# Mutations in a minibinder against Mesorhizobium ribonuclease VapC

The target is ribonuclease VapC from Mesorhizobium.

Target sequence: MIIVDASIFIKLFRYEDDSEQARNLFVKNIADGRAMAAPGILLYEALSAALHYEQSFVMVAKLIAGLREGGFELLEPDMDELAKTQEMATQLSPAGGYPTLNDCVYHAIAINRAATLVTADRRHFAKTKHLGRITLLADWRAD

Starting binder: MTKKKLKKYVNALKVLVEVIPALGDNDKKHHLAYIKKQNKKLLKEVKDEYPEIRKELEELKKEIEELEKELQ

All structures and binding outcomes here are computed predictions, not measurements.

## 1. H30→Y and H31→Y

In the binder's second helix, H30 rests on target Y15, while H31 touches target L12 and hydrogen-bonds to target R23. Predicted binding decreases relative to the starting design. Both tyrosines keep the packing, but Y31 hydrogen-bonds to the target L12 backbone instead. Binder L23 loses target M59 and binder D27 loses its salt bridge, suggesting that the larger rings displace their neighbors.

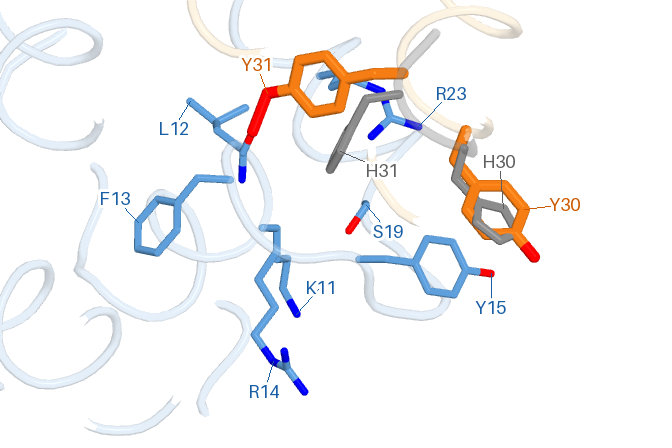
H30→Y and H31→Y near target L12, Y15 and R23, with old side chains gray, new ones orange and target residues blue. Throughout, dashed lines are the polar contacts of just the one model drawn; only those that persist from model to model count as bonds in the text.

## 2. Y9→F, V15→R and D27→Q

First-helix Y9 lies against target V27 and A31, and V15 against target G66 and L67. Second-helix D27 pairs with target R14 and hydrogen-bonds to the target Y15 backbone. The modelled result is a large loss relative to the starting design. No reliable binding arrangement emerges. Placing arginine against a nonpolar patch could contribute, but no mutation is isolated.

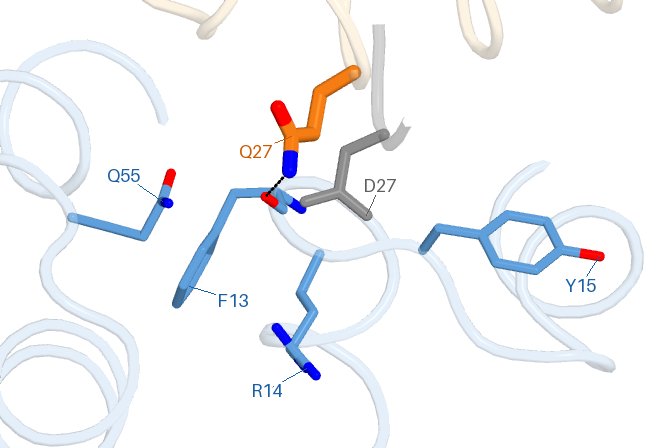
D27→Q near target R14, Y15 and Q55.

## 3. K8→I, A12→R and L16→N

Along the first helix, K8 grazes target I30, A31 and G33, A12 sits against target V27 and I30, and L16 contacts target R23. Computationally, this mutant binds far less favorably than the starting design. Its placement is uncertain, perhaps because arginine cannot fit the space alanine occupied.

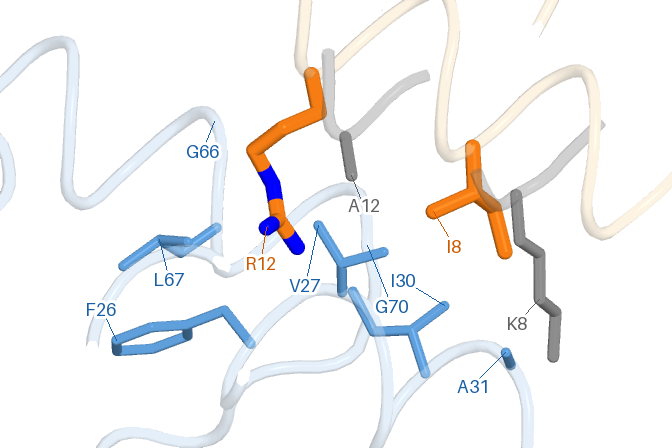
K8→I and A12→R near target V27, I30 and A31.

## 4. H30→M

Binder H30 contacts only target Y15. The mutant is predicted to bind more weakly than the starting design, which remains the best design so far. Methionine still reaches that tyrosine, so the contacts alone do not explain the loss. Histidine's flat, polar ring may suit it better than a flexible chain.

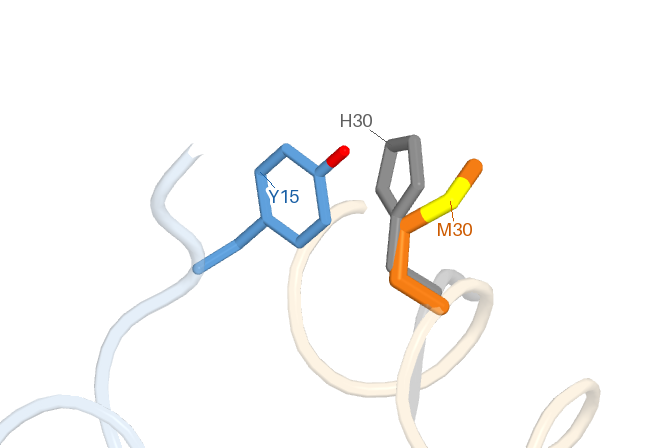
H30→M beside target Y15.

## 5. H31→K and K37→H

On the second helix, H31 contacts target L12 and R23, and K37 forms a salt bridge with target E20. Predicted binding falls sharply from that of the starting design. The mutant has no dependable position on the target. Lysine at 31 could repel target R23, and histidine is probably a weaker partner for target E20.

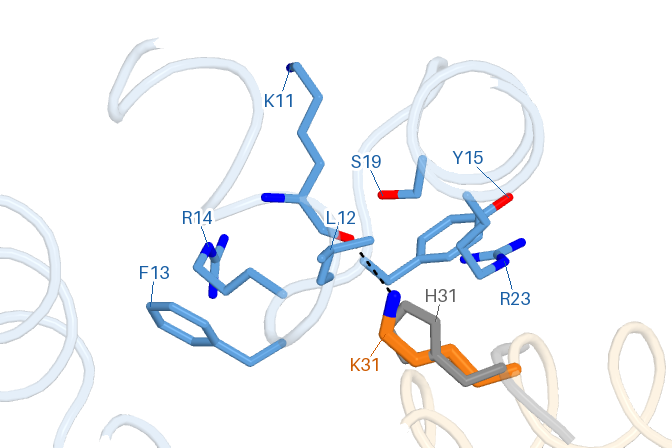
H31→K near target L12 and R23.

## 6. K8→R and G24→R

Binder K8 only brushes target I30, A31 and G33, and G24, in the loop between the first two helices, skims target Q55. The modelled result is a large gain over the starting design, making this the best design so far.

R8 packs against all three of lysine's neighbors and hydrogen-bonds to the backbone of target I30 and A31, while R24 hydrogen-bonds to the target Y53 backbone. Arginine's reach and multiple donors plausibly suit these exposed carbonyls, although the two contributions cannot be separated. The gain comes despite binder D27 losing its salt bridge. Both mutations are carried forward.

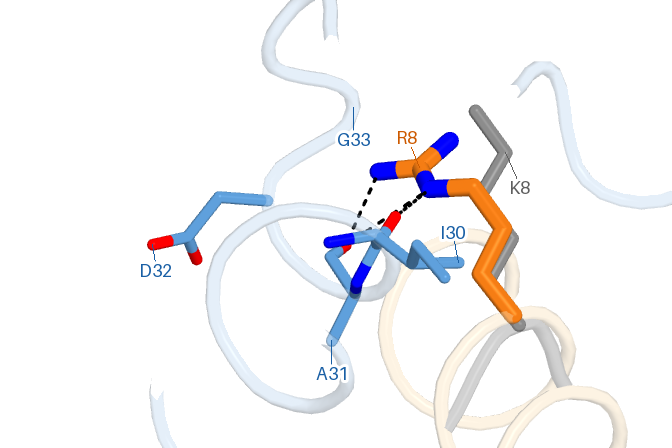
K8→R beside target I30, A31, D32 and G33.

## 7. Y9→F and Q38→L

Binder Y9 covers target V27 and A31, and second-helix Q38 is marginally in contact with target N24. Computationally, the mutant compares very unfavorably with the best design so far. F9 retains the packing and L38 reaches target V27, but binder R8 loses target A31 and G33. The added nonpolar contact apparently does not compensate for the disturbed arginine.

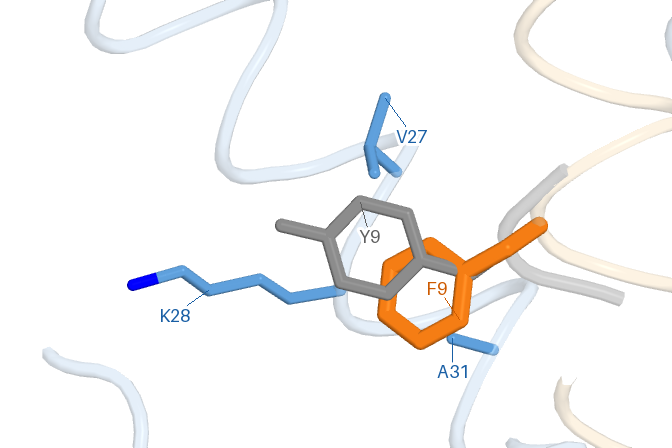
Y9→F near target V27, K28 and A31.

## 8. A22→G, L23→M and D27→E

Binder A22 ends the first helix against target M59, and loop residue L23 contacts target F13 and M59. Binder D27 touches target R14 and hydrogen-bonds to target Q55 and the Y15 backbone. This mutant is predicted to bind more strongly than the best design so far and replaces it, with all three mutations retained.

G22 makes little contact, and M23 keeps leucine's partners. E27 restores the salt bridge to target R14 and keeps the backbone bond, while binder R24 gains contacts with target E54 and Q55. Glutamate's extra reach may help, as may a more flexible loop.

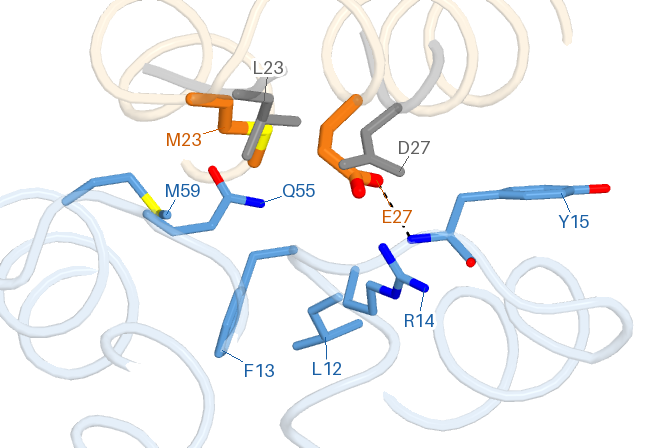
L23→M and D27→E near target F13, R14, Y15 and M59.

## 9. L16→W and H30→L

Binder L16 now only grazes target V27 and L63, and H30 rests on target Y15. Predicted binding drops steeply against the best design so far. L30 keeps its partner and W16 packs against target R23 and V27. However, binder A12 loses target V27 and binder R8 loses a backbone bond, suggesting that tryptophan's bulk pushes the first helix aside.

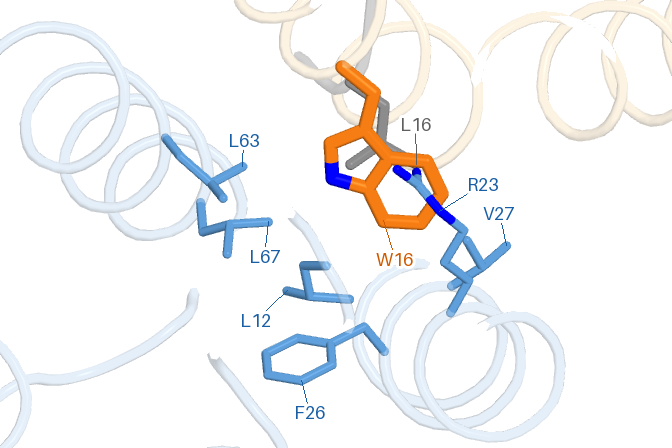
L16→W near target R23, V27 and L63.

## 10. Y9→R

Binder Y9 spans target V27 and A31. The modelled result is a large loss relative to the best design so far. R9 touches only target A31, and binder K5, R8 and L13 each lose an interaction. Tyrosine's ring probably covers this nonpolar patch better and steadies the surrounding helix.

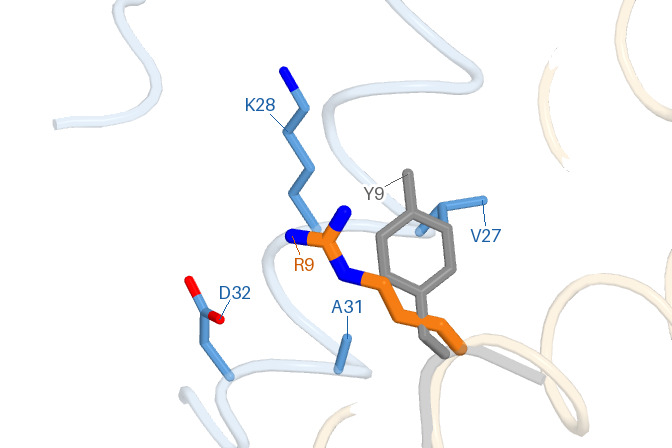
Y9→R near target V27, K28 and A31.

## 11. L16→I, V19→A and E27→D

Binder L16 lightly touches target V27 and L63, V19 sits among target M59, K62 and L63, and E27 pairs with target R14. Computationally, the mutant binds less favorably than the best design so far. I16 remains peripheral, A19 loses target K62, and D27 gives up the salt bridge while hydrogen-bonding to target Q55. The shorter side chains at 19 and 27 may both reach their partners less well.

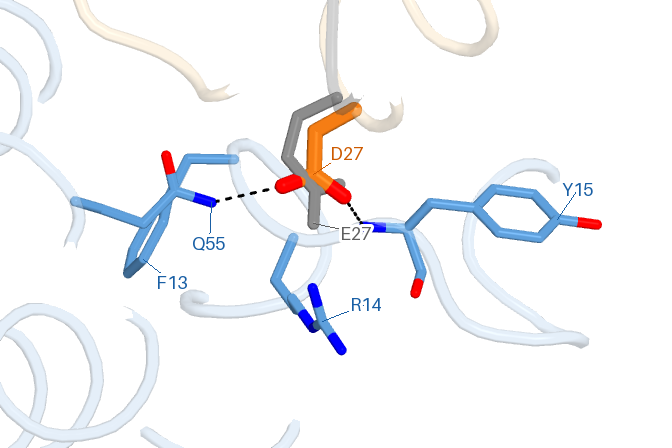
E27→D near target R14, Y15 and Q55.

## 12. H31→P

Binder H31 contacts target L12, F13 and R23, hydrogen-bonding to R23 and the L12 backbone. The mutant is predicted to bind more strongly than the best design so far, and the mutation is kept.

P31 touches only target R23 and makes neither hydrogen bond, while binder Y34 gains target V27. The contacts do not fully explain the improvement. Proline's compact ring or backbone constraint may let the second helix settle better.

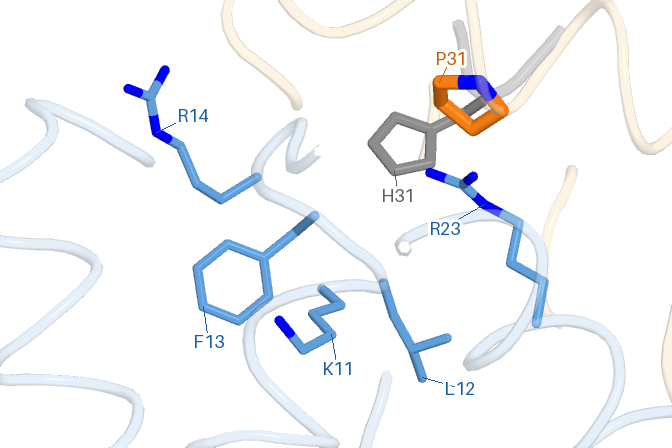
H31→P near target L12, F13 and R23.

## 13. R8→H, L13→H and R24→E

Binder R8 bonds to the backbone of target I30 and A31, and first-helix L13 contacts target V27. Binder R24 now forms a salt bridge with target E54 and a backbone hydrogen bond to target Q55. Predicted binding decreases greatly from the best design so far.

H8 touches only target A31, H13 retains target V27, and E24 keeps target Q55 but loses the salt bridge. Histidine is probably too short to replace R8, and glutamate is a poor charge match for target E54.

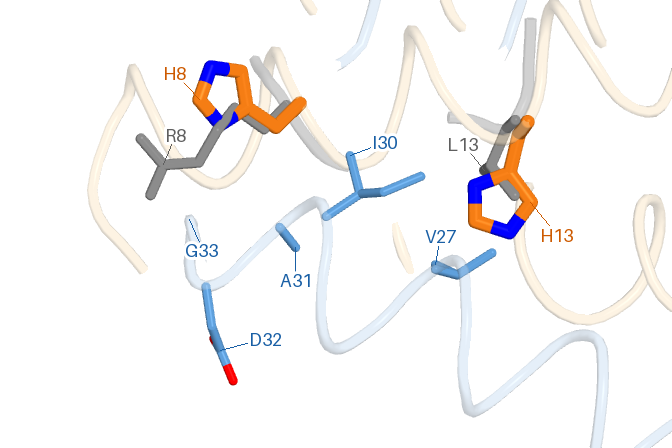
R8→H and L13→H near target V27, I30 and A31.

## 14. P31→I

Binder P31 lies against target R23. The modelled result is a loss relative to the best design so far. Isoleucine keeps that contact, but binder Y34 loses target V27 and binder R24 no longer packs against target E54. This suggests that proline helps by positioning other residues.

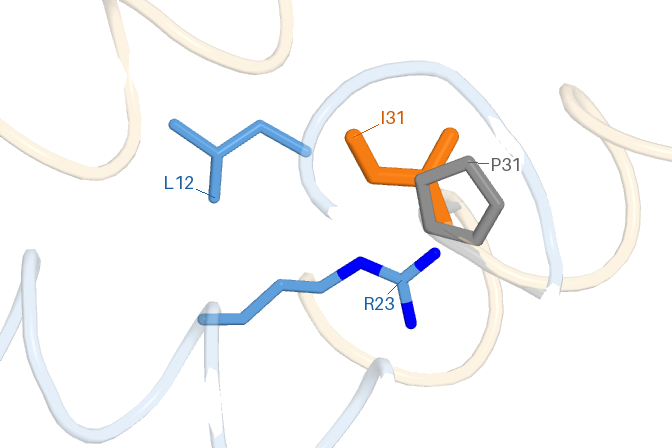
P31→I near target L12 and R23.

## 15. Y34→E

Second-helix Y34 lies across target E20, R23, N24 and V27 and hydrogen-bonds to N24. Computationally, the mutant compares unfavorably with the best design so far. E34 forms a salt bridge with target R23 but sits close to the like-charged target E20 and loses N24 and V27. A broad, neutral ring seems better suited to this surface of mixed charge.

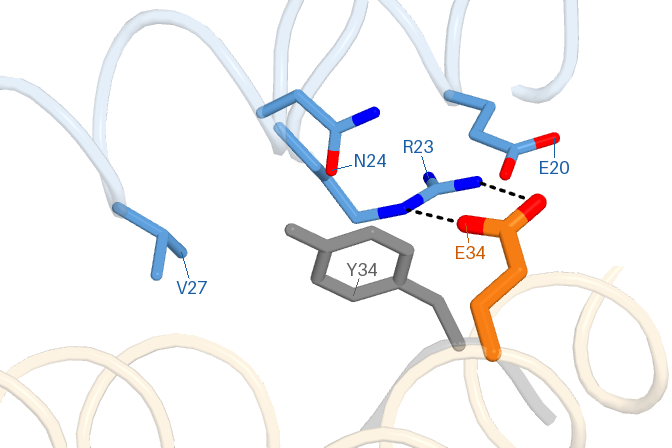
Y34→E near target E20, R23, N24 and V27.

## 16. M23→L and E27→M

Binder M23 contacts target F13 and M59, while E27 bonds to target R14 and the Y15 backbone. This mutant is predicted to bind much more weakly than the best design so far. L23 keeps both partners, whereas M27 merely rests against target R14. Losing both carboxylate interactions is the likelier cause, though it is not tested alone.

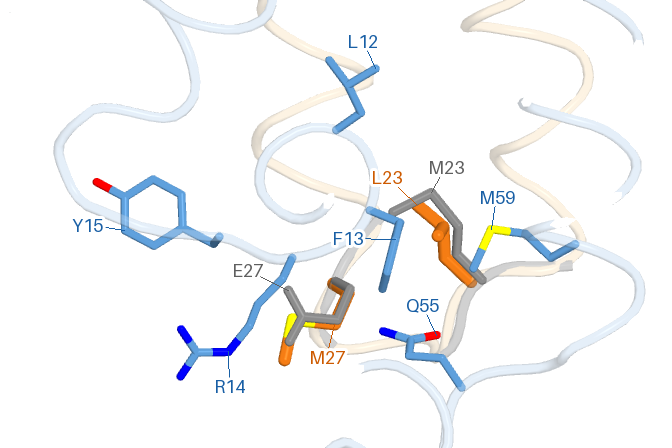
M23→L and E27→M near target F13, R14, Y15 and M59.

## 17. P31→V and Y34→R

Binder P31 and Y34 both contact target R23, with Y34 also covering target E20, N24 and V27. Predicted binding declines sharply from the best design so far. No credible bound arrangement is found. Removing proline's constraint and placing a positive charge near target R23 could each contribute.

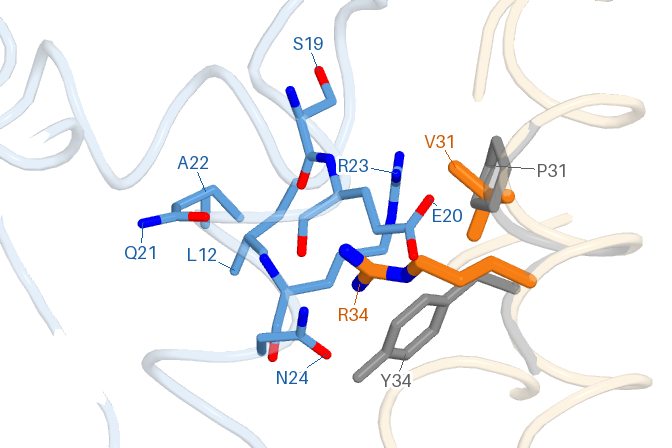
P31→V and Y34→R near target E20, R23 and N24, with the mutant laid onto the earlier design's pose.

## 18. L13→P

Binder L13 touches target V27 from the middle of the first helix. The modelled result is a large loss relative to the best design so far. P13 holds no consistent contact, binder V15 loses target L67, and binder V19 and M23 lose target M59. Proline probably distorts a helix that carries much of the interface.

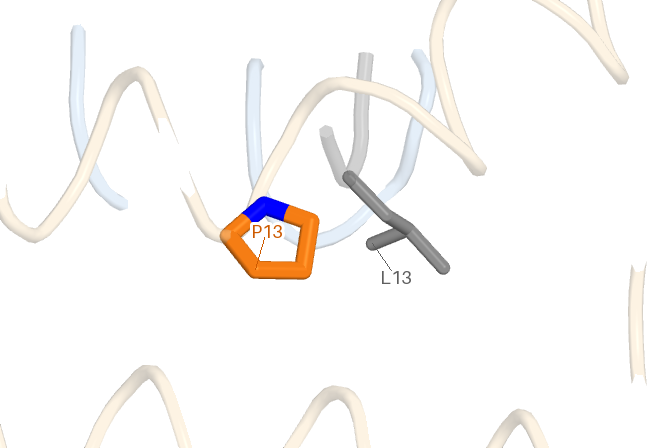
L13→P, with the old binder laid onto the new pose and no target residue close enough to draw.

## Final design and target preferences

The best design overall is mutant 12, carrying K8→R, A22→G, L23→M, G24→R, D27→E and H31→P. It has a confidently modelled interface and is predicted to bind far better than the starting design.

Final binder: MTKKKLKRYVNALKVLVEVIPGMRDNEKKHPLAYIKKQNKKLLKEVKDEYPEIRKELEELKKEIEELEKELQ

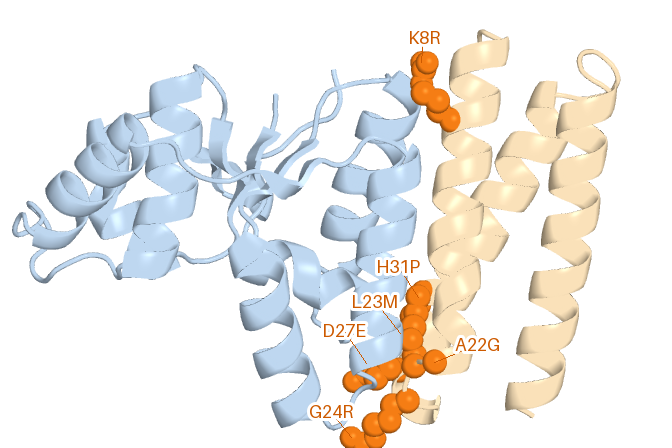
The final complex, with the target pale blue, the binder pale orange and side chains that differ from the start as orange spheres.

The predictions favor an intact first helix that lays tyrosine at 9, alanine at 12 and aliphatic residues at 13, 15 and 19 against the target's nonpolar surface around V27, I30, A31, M59, L63 and L67. Binder M23 extends this packing to target F13.

Around that core, they favor long charged side chains: binder K5 for target D32, R8 for the target I30 and A31 backbone, R24 for target E54, and E27 for target R14 and the Y15 backbone. The last three arrive alongside other mutations, so their individual contributions remain inferred. Along the second helix, single mutations support histidine at 30, proline at 31 and tyrosine at 34.

The predictions disfavor charge at 9 or 34 and proline at 13. Combined mutations also caution against arginine at 12 or 15, tryptophan at 16, and shortening or neutralizing E27. Here, a new contact tends to count for little when its neighbors lose theirs.